User: How can a small helical binder cover exposed hydrophobic side chains while also accommodating the charged groups around them? That is the problem at this site on a BMC domain protein from Eubacteriales.

The target sequence is MYKIIFYIMIDGGIMAENYNGMAVGIFELDSLAACFVALDAASKAANVKIQNVERNRLGAGACVKMRGSVSDVTAAMDAALKVAEPLTKIFSHTIIASPAHDTEPAMYMTAGK

The starting minibinder, 66 residues long, is SVDFSSGHMQALPRKAKEEGLRYIQARIKADGGKSKRVVGLYNELFDNIDSMTLEEFASLMQEFAQ

In silico complex, binder last:
């Protein structure tokens, strides 16, 4: 099972390649309304995909995840935080340049990097 | 697979617009209704809550934040 799934993911490449090498930007705001304002600004500023919006268990806030190149996610984050700052408290923001590479060996990307 | 379009962002949820109303209302209460602009933004969101698009909502809330 494990080895068959592993080869299918490498051979087909769909799930791994769709996210492999893509950066993720994550921001958390104290307002669901502000999260939608911020993600609209982020989407206009750069070529990013909004992966999800998850509401906080504490009710007021939400977390937004965005995907794209590192440069696109960086530009989108800057735009999002700029419009969010006058609206609500920014709890956190993070950019992870290569989240898929941080957890597994890059042996299937044997490109001599 | 986590696709934003499949679960959480296909449409601007009404709950986000309702929170926007409460956010503007809190400012109106704090100002004693003195800002006609802020009252106008509240009325615009309230009157159009079912039809307002994400872009319209974002513009309204950014104007509110000024």
């Amino acid at each position: 099972m494990y080895k068959i799934i592993f080869y299918i993911m490498i051979d087909g490449g769909i799930m791994a390649e769709n996210y492999n090498g893509m950066a993720v930007g994550i921001f958390e705001l104290d307002s669901l309304a502000a999260c939608f304002v911020a993600l609209d600004a982020a989407s206009k500023a750069a070529n990013v995909k909004i992966q999800n919006v998850e509401r906080n268990r504490l009710g007021a806030g939400a977390c937004v995840k965005m995907r794209g190149s590192v440069s696109d996610v960086t530009a989108a984050m800057d735009a999002a935080l700029k419009v969010a700052e006058p609206l609500t408290k920014i709890f956190s923001h993070t950019i992870i340049a290569s989240p898929a590479h941080d957890t597994e060996p890059a042996m299937y990307m044997t490109a001599g990097k | 697979s986590v696709d934003f379009s499949s679960g959480h962002m296909q449409a601007l949820p009404r709950k986000a617009k309702e929170e926007g109303l409460r956010y503007i209302q809190a400012r109106i209460k704090a100002d004693g209704g003195k800002s006609k602009r802020v009252v106008g933004l509240y009325n615009e969101l309230f009157d159009n809550i079912d039809s307002m698009t994400l872009e319209e909502f974002a513009s309204l809330m950014q104007e509110f934040a000024q």

Expert: The binder lays its first and third helices across a target helix bearing L32, A33, F36 and V37, with the target's D40, K44 and R55 nearby. All structures and binding effects described here are computed predictions, not experimental measurements. Each candidate is compared with the parent, meaning the best design so far.

User: What does E55->F do in the binder's third helix?

Expert: E55 rests against target K44 and forms a salt bridge with it. With phenylalanine, the candidate ranks worse. No reliable pose emerges, but a likely cost is that the ring cannot replace the carboxylate as a partner for the lysine.

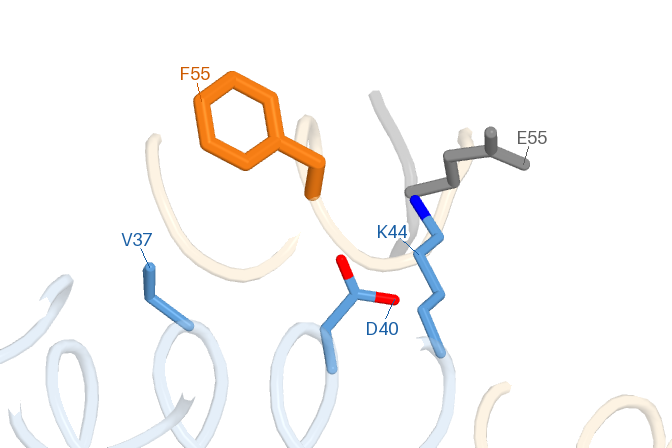
E55->F beside target V37, D40 and K44, with the old side chain in gray, the new one in orange and target residues in blue. In every panel, a dashed line is a polar contact in that particular model; a bond that most other predictions lack is treated as absent in the text.

User: And E55->R?

Expert: This replaces the same partner of target K44, and predicted binding is weaker. The arrangement of the complex is uncertain, though a positive arginine would plausibly repel the lysine. The parent keeps E55.

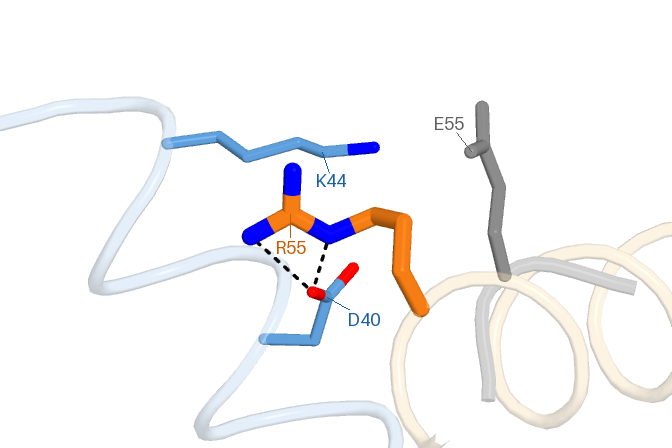
E55->R with target D40 and K44.

User: What about A16->K in the first helix?

Expert: Binder A16 nestles against target L32 and F36. Lysine is predicted to weaken binding greatly. The binder cannot be placed with confidence, perhaps because a long, charged chain fits poorly in a tight hydrophobic space.

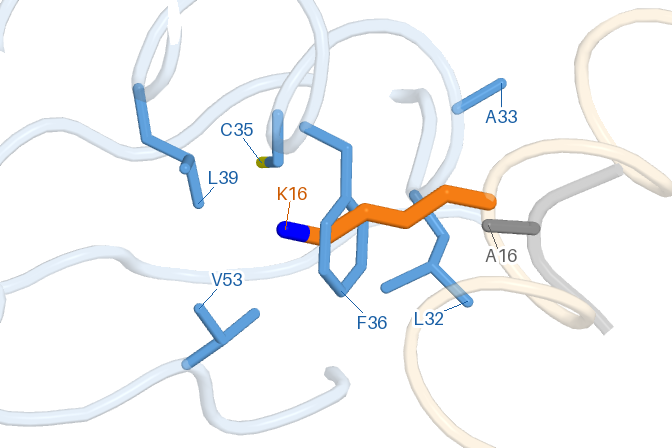
A16->K laid onto the parent's pose, among target residues including L32, A33 and F36.

User: How does E55->M fare?

Expert: The glutamate's salt bridge to target K44 is again removed, and the candidate underperforms in silico. There is no dependable structure to inspect, but the result suggests that a flexible, nonpolar chain is no substitute for a polar interaction here.

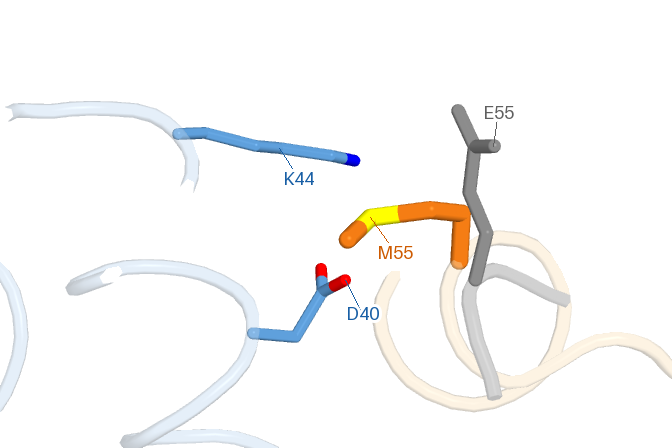
E55->M superimposed on the parent's pose, near target D40 and K44.

User: What happens with K15->E?

Expert: K15, in the binder's first helix, holds its positive charge close to target R55. The candidate ranks far better and becomes the parent. In a shifted pose, E15 forms a salt bridge with R55 and touches target L32. Turning repulsion into attraction probably explains the gain.

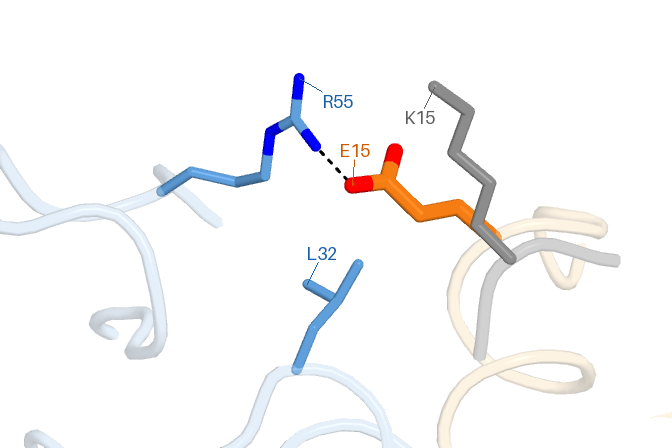
K15->E with target L32 and R55.

User: From that parent, what does E15->M do?

Expert: E15 pairs with target R55 and leans on target L32. Predicted binding is much weaker with methionine, which lies against R55 without a salt bridge. As the pose moves, binder L12 reaches target V53 and binder F57 leaves target V37. Simply avoiding a positive charge at position 15 seems insufficient to match glutamate.

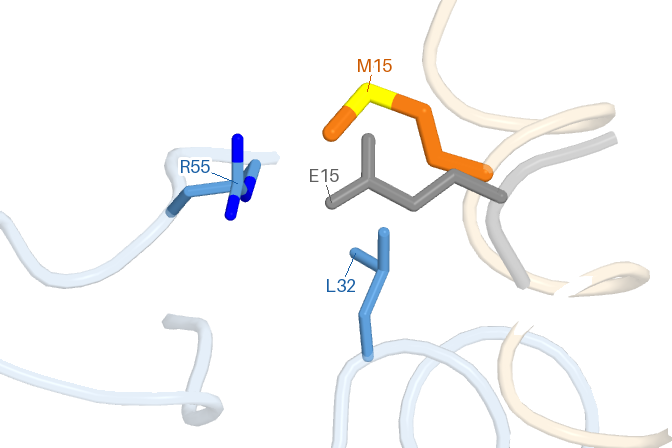
E15->M beside target L32 and R55.

User: What about F57->H in the third helix?

Expert: Binder F57 covers target A33 and V37. Histidine is predicted to be very harmful, and the model settles on no convincing pose. Its smaller, more polar ring is presumably a poor cover for these aliphatic side chains.

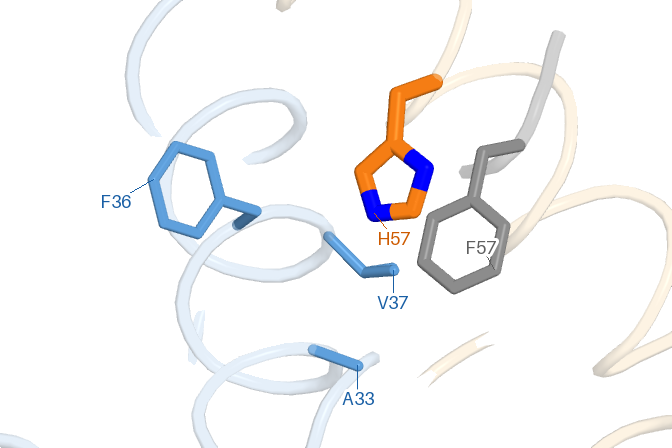
F57->H with target A33, F36 and V37.

User: How does E15->Y compare with the parent?

Expert: It replaces the glutamate that contacts target L32 and R55, and it ranks far worse. Tyrosine still touches both, and the altered pose brings binder Y23 against target S31. The salt bridge is missing, however, as with methionine, which points to the negative charge as the valuable feature.

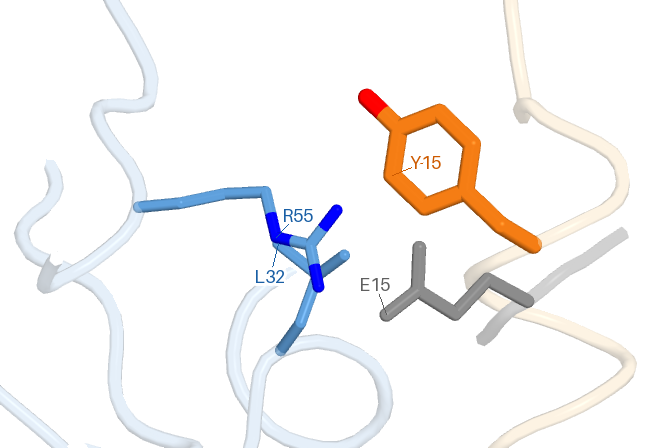
E15->Y beside target L32 and R55.

User: And A16->V?

Expert: In this parent, A16 touches target L32. Valine is predicted to weaken binding. It reaches target L32, A33 and F36, but the binder shifts, and its E15 loses contact with L32. Binder E19 gains a salt bridge to target R55 while giving up its packing against target S31 and its hydrogen bond to the A33 backbone. The added bulk appears to displace neighboring interactions.

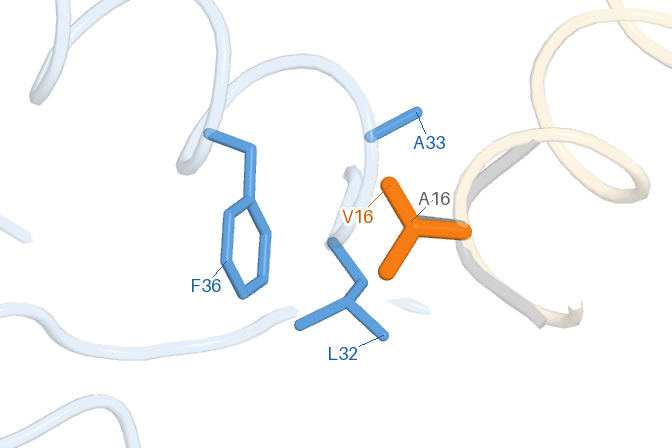
A16->V with target L32, A33 and F36, the parent binder laid onto the new pose.

User: What does L54->Y do?

Expert: L54, in the binder's third helix, sits against target F36 and D40. The candidate underperforms badly in silico. Its binding geometry is unresolved, but the long, rigid tyrosine may not fit the space that leucine fills.

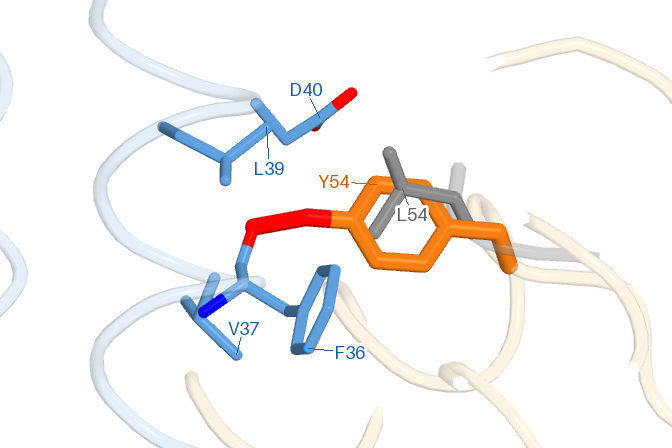
L54->Y with target F36, V37, L39 and D40.

User: What about E19->K in the first helix?

Expert: Binder E19 touches target S31 and A33, and hydrogen bonds to S31 and to the backbone of L32 and A33. Predicted binding is far weaker with lysine, and no trustworthy pose results. A carboxylate can accept hydrogen bonds from the exposed backbone NH groups at the start of a helix. Lysine cannot, so the mutation probably removes an anchor.

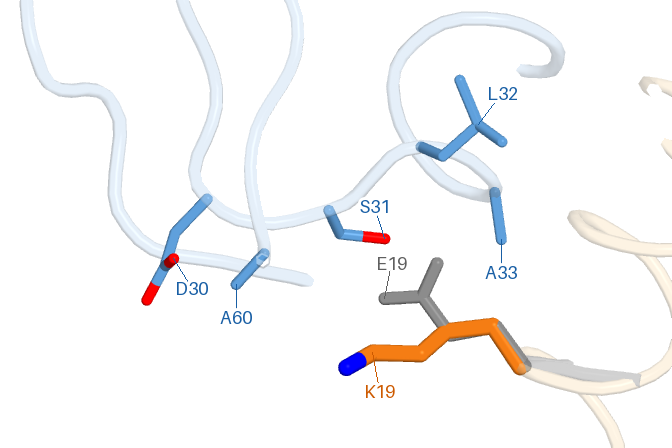
E19->K laid onto the parent's pose, near target D30, S31, L32, A33 and A60.

User: How does L54->D fare?

Expert: This changes the leucine lying against target F36 and D40, and the candidate ranks far worse. Its contacts cannot be read reliably. Aspartate would likely give F36 less hydrophobic cover and repel D40. Taken with tyrosine, it suggests that both shape and nonpolar character matter here.

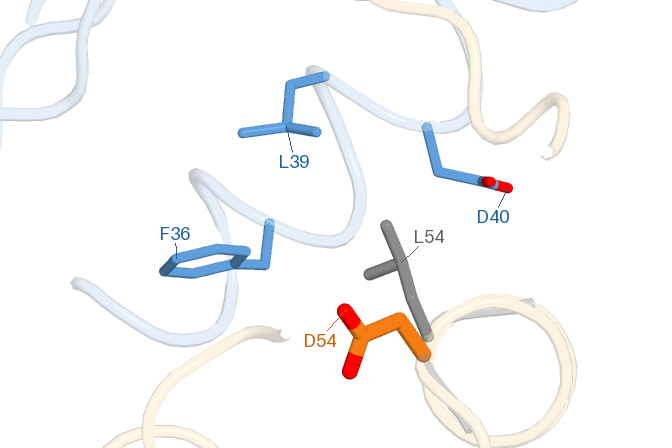
L54->D superimposed on the parent's pose, with target F36, L39 and D40.

User: And E55->N?

Expert: The parent's E55 still forms its salt bridge with target K44. Asparagine is predicted to be harmless, ranking about the same, and the parent is kept. The pose adjusts, and N55 hydrogen bonds to K44. A neutral acceptor apparently suffices, something phenylalanine, arginine and methionine do not readily offer in the earlier parent.

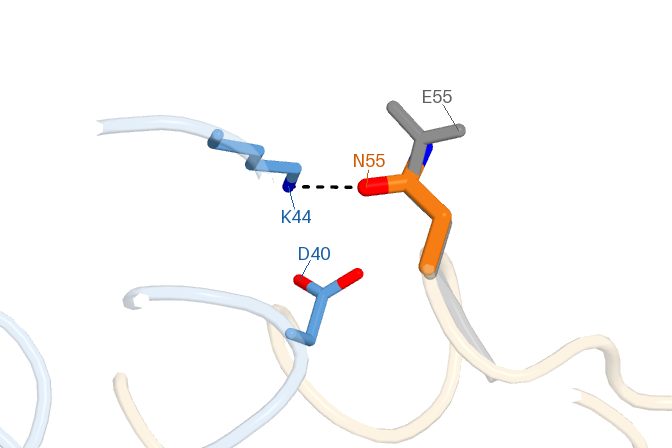
E55->N with target D40 and K44.

User: What happens with A16->I?

Expert: The alanine beside target L32 becomes a larger, branched residue, and predicted binding is much weaker. Isoleucine contacts target L32, A33 and F36, and the repositioned binder brings Y23 to target S31. But binder P13 leaves F36, and binder E15 loses both L32 and its salt bridge to target R55. Since valine and lysine also rank below alanine, this position probably has little room.

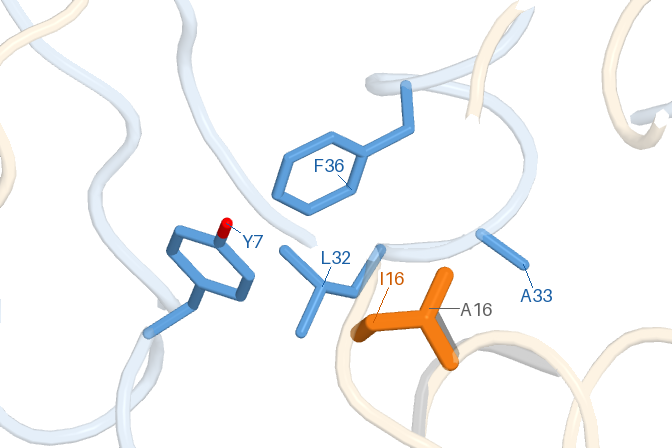
A16->I with target Y7, L32, A33 and F36, the parent binder laid onto the new pose.

User: What does P13->F do?

Expert: P13, in the binder's first helix, rests on target F36. The candidate outperforms the parent in silico and takes its place, carrying E15 along. F13 also contacts F36, and the pose shifts. Binder V2 now meets target L39, binder H8 hydrogen bonds to the backbone of target V53, and binder L12 touches target L32, which E15 no longer does. Aromatic packing, a more regular helix without proline and these added contacts could each contribute.

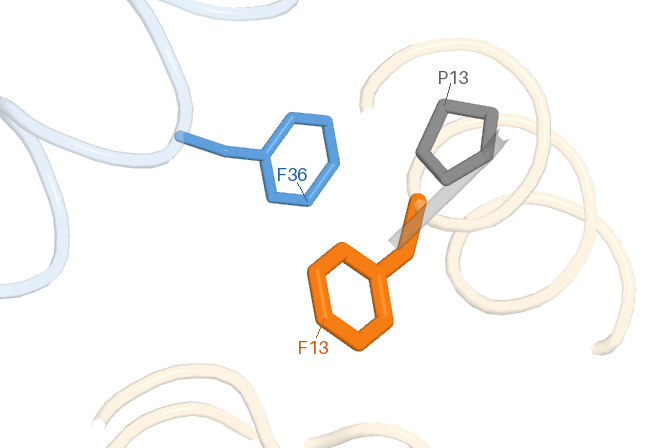
P13->F beside target F36.

User: How about E55->D?

Expert: E55 lies against target K44 and pairs with its charge. With aspartate, predicted binding is essentially unchanged, so the parent stays. The shorter D55 keeps the salt bridge but sits near the like charge of target D40, at no evident net cost. This fits a preference for a polar partner for K44, with some freedom in length.

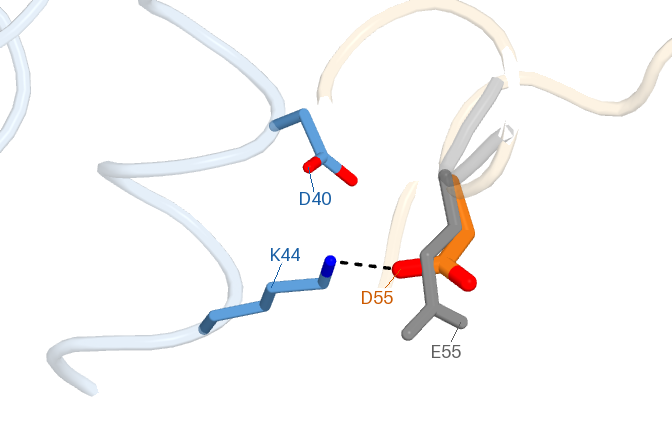
E55->D with target D40 and K44.

User: Which design ranks best overall?

Expert: The one carrying K15->E and P13->F, which ranks far better than the start and has a confidently predicted interface.

Its sequence is SVDFSSGHMQALFREAKEEGLRYIQARIKADGGKSKRVVGLYNELFDNIDSMTLEEFASLMQEFAQ

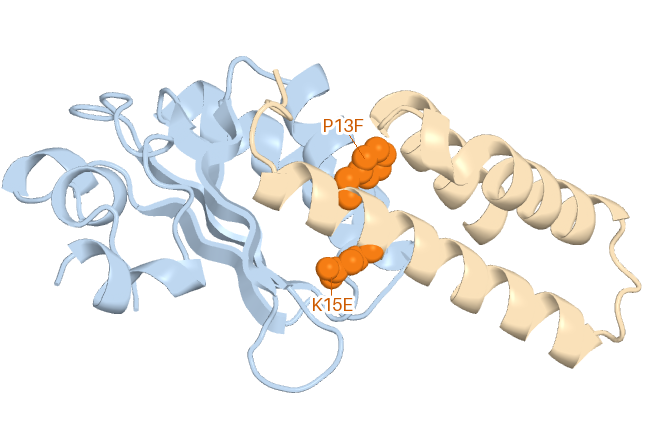
The whole final complex, with the target in pale blue, the binder in pale orange and the side chains changed by K15->E and P13->F as orange spheres.

User: What does this target want from a binder?

Expert: The predictions favor a closely fitted hydrophobic center around target F36, which binder F4, M9, L12, F13, A16 and L54 all contact. They prefer phenylalanine to proline at binder position 13, a small alanine at 16, leucine at 54, and phenylalanine at 57 over target A33. Binder A58, M61 and Q62 cover target V37, and binder A65 reaches target L87, although no mutation here tests those positions.

Around that center, they favor glutamate at binder position 15 for target R55, and glutamate at 19 for target S31 and the backbone of L32 and A33. Binder position 55 is more tolerant, with glutamate, aspartate or asparagine all able to partner target K44.

In the binder, the predictions argue against positive charge at 15, 19 or 55, neutral replacements such as methionine or tyrosine at 15, and nonpolar side chains at 55. They also disfavor extra bulk at 16, tyrosine or aspartate at 54, and histidine at 57.